# Substitutions in a nanobody designed against DsrE

The starting design was a nanobody (VHH) modelled against the sulfur reduction protein DsrE from Nitrospirota, which it contacted mainly through CDR2 and CDR3.

Target sequence: MSRYLVVASRDIAEYKGGDSLFDLSESLGKNQGNVFLFLVENGVLCARENSHFSSRMTDLASVGIQILADDVSCRARGIRRLTPGVHFSGMDELADAIGLGFDNIYWY

Starting nanobody: QWQLVESGGGLVQAGGSLRLSCTASGRTISNDVMGWYRQTAGNEREWVAYITDGGLTRYADSVKGRFTISRDNAKNTVYLQMNSLKPEDTAVYYCAAGDQISPSYDYGEDDVSWGQGTPVTVSS

Modelled complex:
């Protein structure tokens, strides 16, 4: 099974079409991919509990997309609670994951 | 009322190994993020490791490569295999269960469920 990493560092609410990372992640998952969506920096803002994007993110998680938010980035932005289905992670885990290899890495 | 019960602690020489267990009774923990914390007298609890309901694991830098967290949902149990133990690992070890766990936050009883703790002593 293919392994895909999508890394998002920008607040997707700040630009038109910013939520296309969800469409990409869903499409990769439908192609029998194992998809990791890793949120860092301002990319964690969409993962807040009860954010505008919470329903979409919960749906993606329910079909097996692993959505991870950097805990340091969350702490710096006052984010204590994430949307259900999103998990805290860290930059050390992102670095380790890249070291294990992916079939492709997409940077947003 | 449900509870988490830790076991497997004890006295061990530096370089030795211990396996801690945390078993839940009265509730299924298969959908929880499970964590291990440790505490020395006069200090705050320190995060050690967690494992998500999907099996993703994360470790504190001080234990990475030496400790392994795992879960057996059929036994409603989470484990901490502790290898290459050091005197600095001496602490009371606590199991925690919640829907989310971040090392960047301190959790109270309202946020996660805590076990009663199992003491580990590593002699030099």
């Amino acid at each position: 099974m293919s392994r895909y990493l999508v890394v998002a560092s920008r607040d997707i609410a700040e630009y038109k079409g910013g939520d296309s990372l969800f469409d990409l992640s869903e499409s990769l998952g439908k192609n029998q991919g194992n998809v990791f969506l890793f949120l860092v920096e301002n990319g964690v803002l969409c993962a807040r509990e009860n954010s505008h994007f919470s329903s979409r993110m919960t749906d993606l998680a329910s079909v097996g997309i692993q959505i991870l938010a950097d805990d340091v980035s969350c702490r710096a932005r006052g984010i204590r609670r994430l949307t259900p289905g999103v998990h805290f992670s860290g930059m050390d885990e992102l670095a380790d994951a890249i070291g294990l290899g992916f079939d492709n890495i997409y940077w947003y | 009322q449900w509870q988490l019960v830790e076991s497997g602690g004890g006295l061990v020489q530096a370089g030795g190994s211990l396996r801690l267990s945390c078993t839940a009774s009265g509730r299924t923990i298969s959908n929880d993020v499970m964590g291990w914390y440790r505490q020395t007298a006069g200090n705050e609890r320190e995060w050690v490791a967690y494992i998500t309901d999907g099996g993703l694991t994360r470790y504190a830098d001080s234990v990475k490569g030496r400790f392994t967290i795992s879960r057996d949902n059929a036994k409603n149990t989470v484990y901490l295999q502790m290898n290459s133990l050091k005197p600095e690992d001496t602490a009371v070890y606590y199991c925690a269960a919640g829907d989310q766990i971040s090392p960047s936050y301190d959790y109270g009883e309202d946020d996660v469920s805590w076990g009663q703790g199992t003491p580990v002593t590593v002699s030099s």

Numbering runs sequentially along each chain, with no antibody scheme. CDR2 lay across the target's strand residues Q66, L68 and H87 to S89, and reached its acidic helix residues D71, D92 and E93. CDR3 covered target R75, F88 and the loop from I79 to L82, which includes the basic pair R80 and R81.

All structures and binding outcomes here were computed, and nothing was measured. Each round started from the best design so far, the incumbent, and was compared with it.

## Round 1: S104N

In CDR3, S104 hydrogen-bonded to target D71 and lay against target R75, with a backbone hydrogen bond there too. With asparagine, predicted binding was reduced, so serine stayed. N104 still bonded to D71 but lost both interactions with R75, suggesting that the larger side chain shifted the loop.

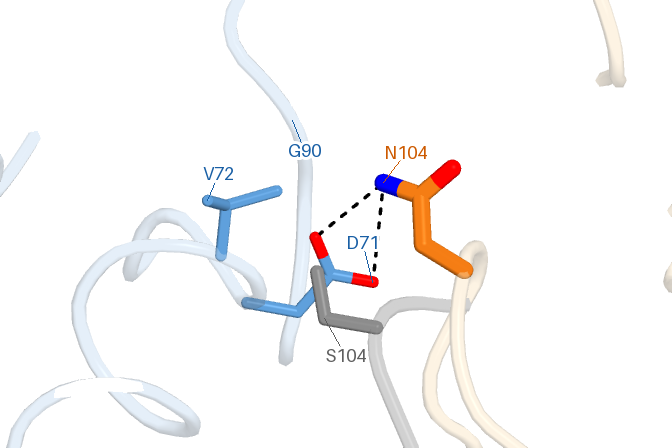
S104N near target D71, V72 and G90, with the old binder overlaid on the new pose, the old side chain gray, the new one orange and target residues blue. Only one of the repeated predictions is pictured each time, with dashes for its possible hydrogen bonds; only those that persist from model to model count as bonds in the text.

## Round 2: D99N

CDR3 residue D99 formed a salt bridge with target R81. The variant with its neutral counterpart was predicted to bind more weakly and was dropped. N99 only grazed target H87, while binder D111 picked up R81. Removing a negative charge beside this basic loop was a plausible cause.

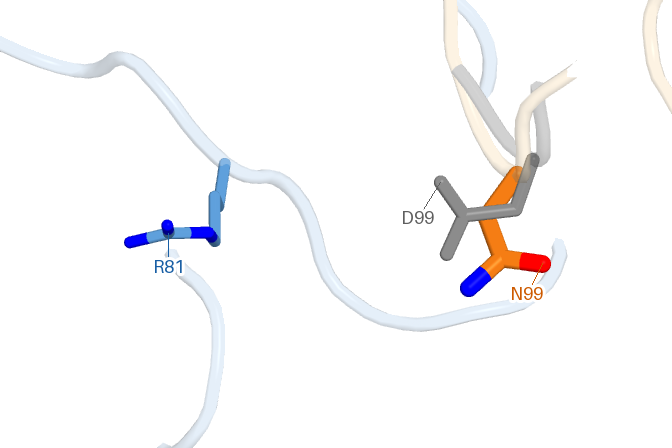
D99N shown with target R81.

## Round 3: D111E

This substitution lengthened the CDR3 acid that paired with target R80. Predicted binding improved, and the variant became the incumbent. E111 made the same salt bridge, while framework residue K64 lost its bridge to target D96. The longer reach may have allowed better geometry, but the contacts alone did not explain the gain.

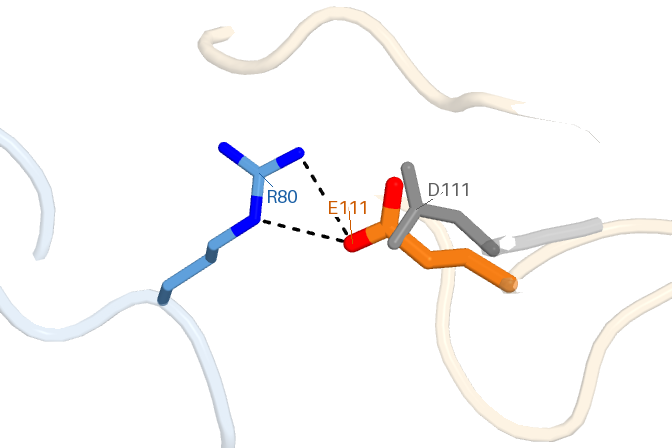
D111E shown with target R80.

## Round 4: Q100P and S104P

In CDR3, Q100 hydrogen-bonded to the backbone of target L82 and rested against L82 and F88, while S104 engaged target D71 and R75. Proline at both positions made predicted binding much weaker, and neither was kept. The complex could not be modelled reliably. Proline restricts the backbone and lacks an amide hydrogen, so either substitution could have distorted the loop.

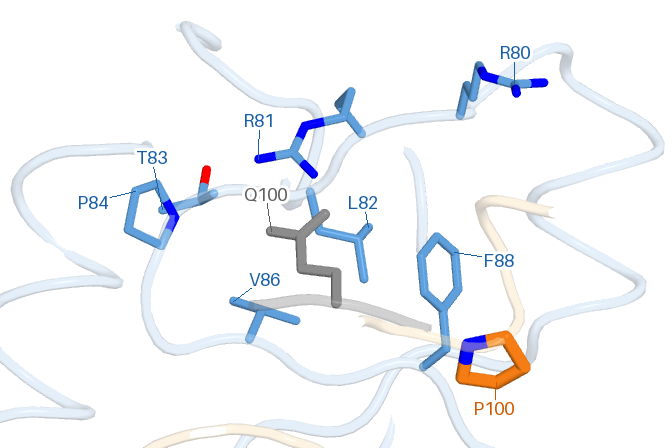
Q100P overlaid on the earlier design's pose, near target R80 to P84, V86 and F88.

## Round 5: D99E and S104A

Binder D99, the partner of target R81, was lengthened, and S104 lost the hydroxyl that bonded to target D71. The pair was predicted to bind more tightly, and both were carried forward alongside E111.

E99 kept the charge but only brushed target R81, P84 and H87. A104 nestled against target D71 and R75 and retained the backbone hydrogen bond to R75. Binder S102 now touched and hydrogen-bonded to D71, and Q100 gained a bond to the backbone of target T83. Meanwhile, binder K64 lost its bridge to target D92, and Y105 its packing against target I79. CDR3 may have settled into a better fit, though neither substitution could be credited alone.

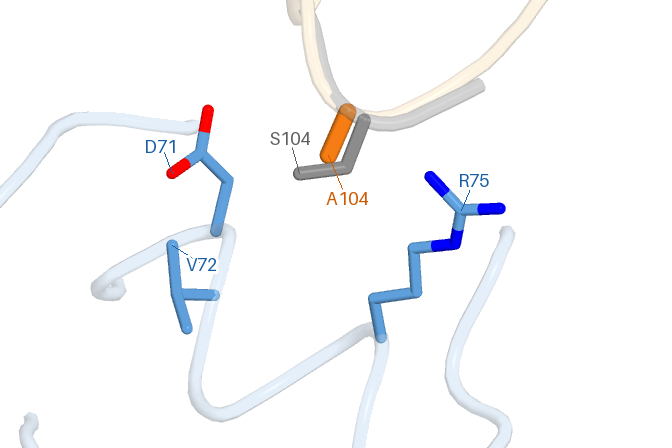
S104A beside target D71, V72 and R75.

## Round 6: Y105R

In the incumbent's CDR3, Y105 lay against target R75, R80 and F88 and hydrogen-bonded to the backbone of target I79. Arginine sharply reduced predicted binding, so tyrosine remained. No dependable binding arrangement emerged. The likely problem was losing an aromatic ring while placing a positive charge between two target arginines.

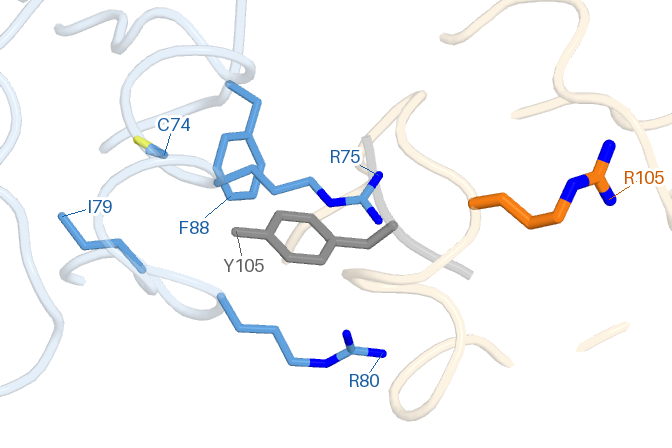
Y105R overlaid on the earlier design's pose, among target C74, R75, I79, R80 and F88.

## Round 7: R58K and E99M

R58 in CDR2 now formed salt bridges with target D71 and E93 and touched S89, whereas E99 made only glancing contacts. Predicted binding was far weaker after the two substitutions, and both were discarded. The nanobody's placement became uncertain. Lysine may have failed to span two acids as arginine can, and methionine removed a charge near target R81, but these effects were not separated.

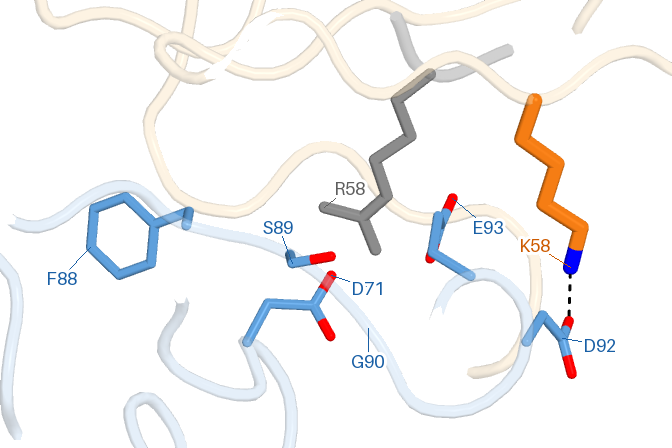
R58K with target D71, S89, D92 and E93 among the surrounding residues.

## Round 8: A104H

Histidine replaced the small binder alanine that sat against target D71 and R75. Predicted binding was greatly reduced, and the incumbent stood. H104 touched both residues and hydrogen-bonded to D71, but binder S102 lost its hold on D71 and Y105 came away from R75. The ring seemed to make its own contacts at its neighbours' expense.

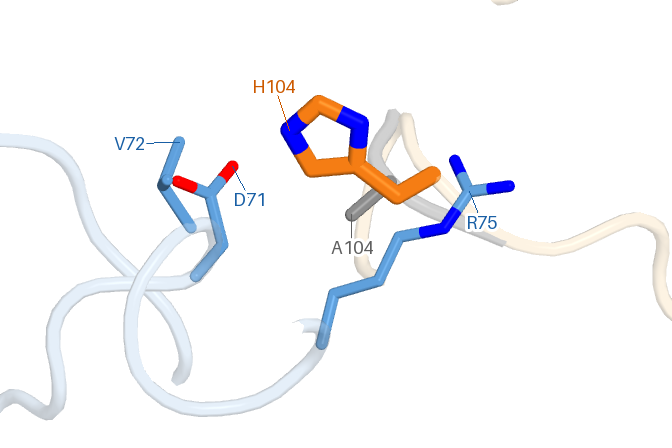
A104H beside target D71, V72 and R75.

## Round 9: A104R

The same alanine, next to target D71 and R75, became arginine. This variant was predicted to bind much more weakly and was set aside. There was no reliable complex to inspect. Although arginine could in principle pair with D71, the result fitted the asparagine and histidine rounds in suggesting too little room.

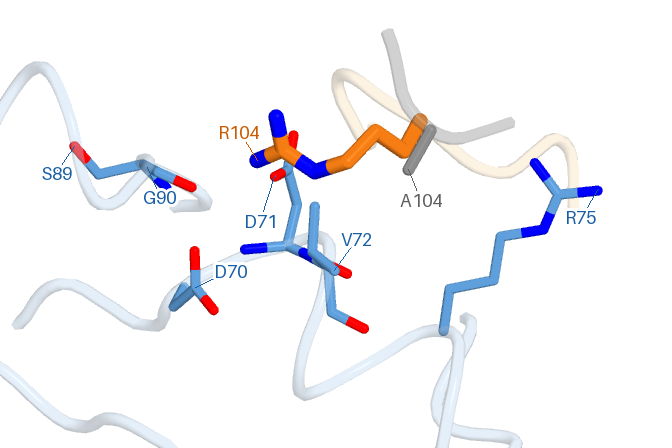
A104R overlaid on the earlier design's pose, near target D70, D71, V72 and R75.

## Round 10: L56F and E111R

L56 in CDR2 rested on target Q66 and L68, and E111 paired with target R80. Together the substitutions left predicted binding much weaker, and neither was retained.

F56 contacted target L68, S89 and E93. R111 exchanged the R80 bridge for one with target E49 and sat against the like-charged target R81. Binder D110 gained a bridge to R81, but S102 lost target D71. Charge reversal beside the basic loop was a reasonable suspect, although the bulkier F56 could also have contributed.

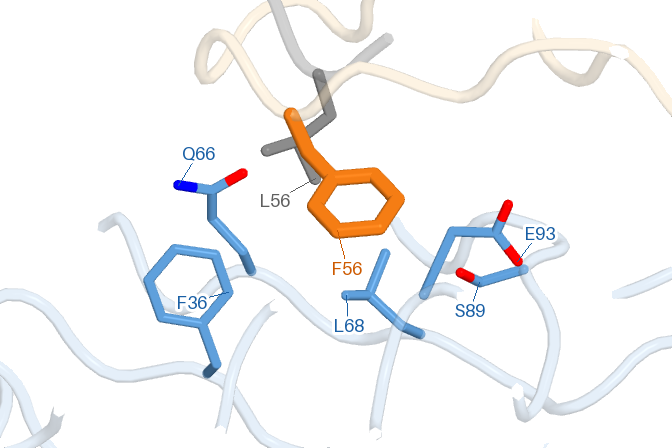
L56F among target F36, Q66, L68, S89 and E93.

## Round 11: L56I

Binder L56, lying on target Q66 and L68, was exchanged for its isomer. Predicted binding was weaker, so leucine was kept. I56 touched the same two residues, leaving no clear explanation in the contacts. Branching closer to the backbone may have fitted this strand surface less well.

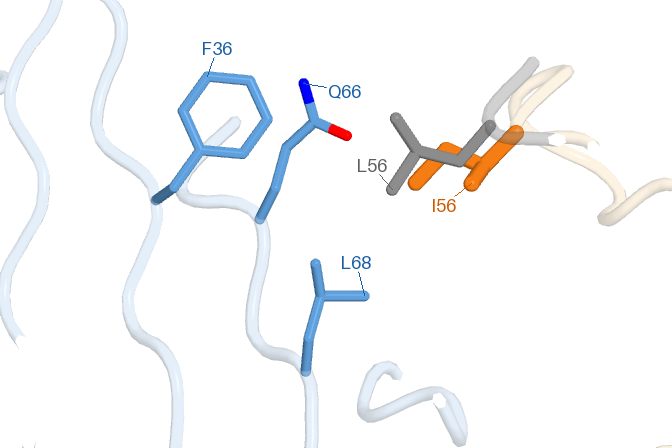
L56I beside target F36, Q66 and L68.

## Round 12: Q100P

In the incumbent, Q100 hydrogen-bonded to the target backbone at L82, T83 and V86 and leaned on L82 and F88. Proline alone greatly reduced predicted binding and was rejected. As in round 4, the model gave no trustworthy placement, so that effect did not require a second proline. Lost hydrogen bonds and a constrained backbone were both plausible causes.

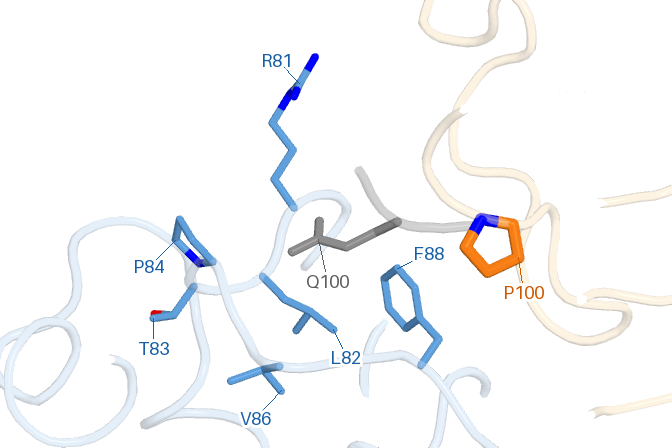
Q100P overlaid on the earlier design's pose, near target L82, T83, V86 and F88.

## Round 13: D53G and S102N

D53 in CDR2 hydrogen-bonded to target H87, while S102 in CDR3 bonded to target D71 and touched F88. The double variant was predicted to bind far more weakly and went no further. Its position on the target was unresolved. Glycine removed the side chain that reached H87, and asparagine may have crowded D71, so either could have been responsible.

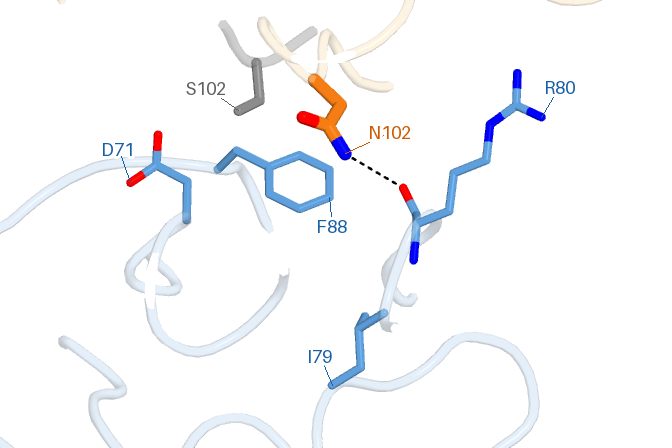
S102N among target D71, I79, R80 and F88.

## Round 14: Q100Y

Tyrosine replaced the binder glutamine that bonded to the backbone of target L82, T83 and V86. Predicted binding was essentially unchanged, and the incumbent kept Q100. Y100 retained the L82 hydrogen bond and lay against target R81, L82 and F88. Elsewhere, binder K64 regained target D96 and R58 lost its bridge to target E93. Packing by the ring may have offset the missing hydrogen bonds.

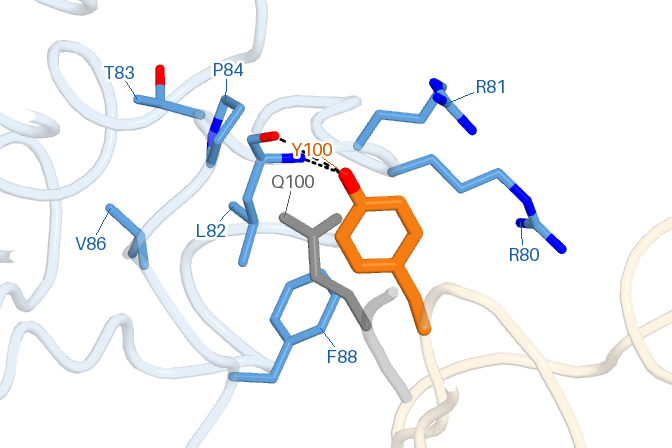
Q100Y beside target R80 to P84, V86 and F88.

## Round 15: Y105K

Lysine took the place of the binder tyrosine lying against target R75, R80 and F88. The result was much weaker predicted binding, and Y105 stayed. The variant could not be placed with confidence. As with arginine, a flexible cation was probably a poor replacement for a ring in these positively charged surroundings.

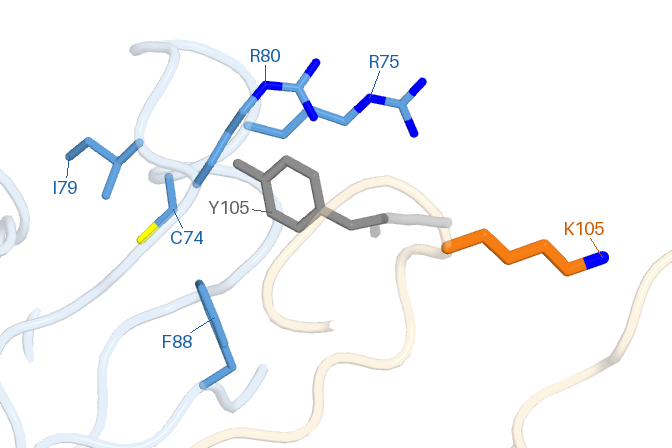
Y105K among target C74, R75, I79, R80 and F88.

## Round 16: T52L and E111D

T52 in CDR2 touched target H87, and E111 formed the salt bridge to target R80. Predicted binding was strongly reduced, leaving the incumbent in place. Both contacts survived, and binder L56 even added one with target F36, so the contacts did not account for the loss. Undoing round 3 probably contributed, but leucine's share was unknown.

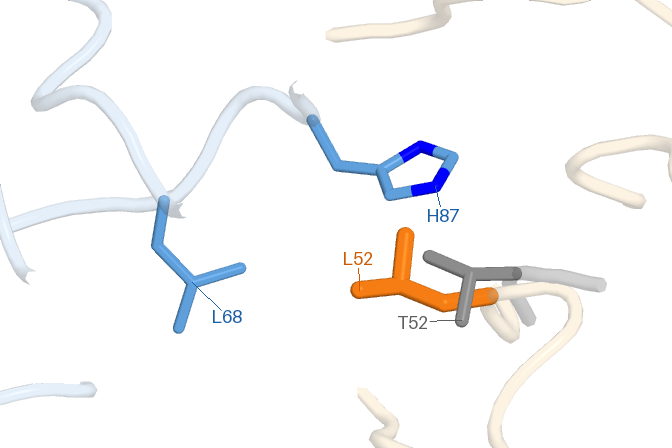
T52L beside target L68 and H87.

## Round 17: T52N and S102K

Binder T52 sat against target H87, and S102 against target D71 and F88, with a hydrogen bond to D71. With asparagine and lysine there, the nanobody was predicted to bind much more weakly, and neither was adopted. No convincing complex was obtained. Lysine may have been too long for the serine's space despite the nearby acid, though T52N could also have mattered.

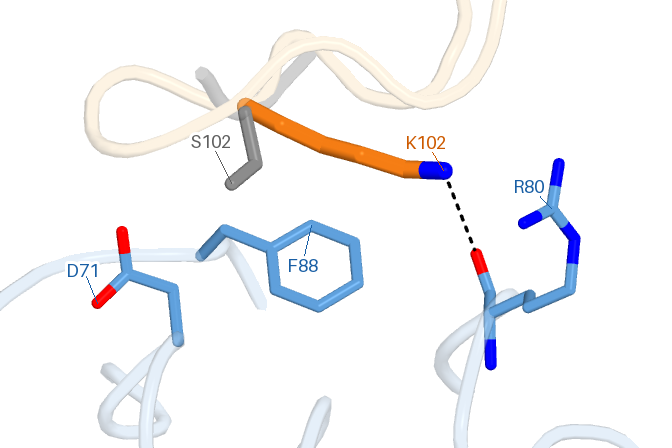
S102K beside target D71, R80 and F88.

## The best design and what this target favors

The overall best was the round 5 design, carrying D99E, S104A and D111E. Its predicted binding was much stronger than that of the start, and its interface was modelled with moderate confidence.

Final nanobody: QWQLVESGGGLVQAGGSLRLSCTASGRTISNDVMGWYRQTAGNEREWVAYITDGGLTRYADSVKGRFTISRDNAKNTVYLQMNSLKPEDTAVYYCAAGEQISPAYDYGEDEVSWGQGTPVTVSS

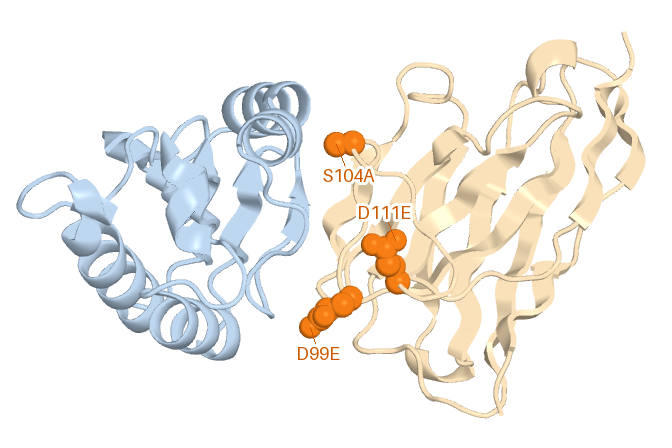
The final complex, with the target pale blue, the binder pale orange and the side chains that differ from the start as orange spheres.

In CDR3, the predictions favored a small residue at 104 against target D71 and R75, and tyrosine at 105 against target R75, R80 and F88. Position 100 accepted glutamine or tyrosine, both able to combine packing with a hydrogen bond to the target backbone. Acids were favored near target R80 and R81, with glutamate preferred at 111 and a negative charge apparently useful at 99. Serine at 102 supplied a hydrogen bond to target D71, although its replacements were tested only in pairs.

In CDR2, the predictions preferred leucine to isoleucine at 56, over target Q66 and L68. The best model also used T52 and D53 against target H87, and R58 between target D71 and E93, again with evidence only from paired substitutions. Binder Y50 and D106 hydrogen-bonded to target F88 and R80 respectively, but were never varied.

The predictions argued against proline at 100, larger side chains at 104 and positive charge at 105, and more tentatively against positive charge at 111. Overall, they favored a CDR3 that was compact beside target D71, aromatic against F88 and acidic toward the basic loop.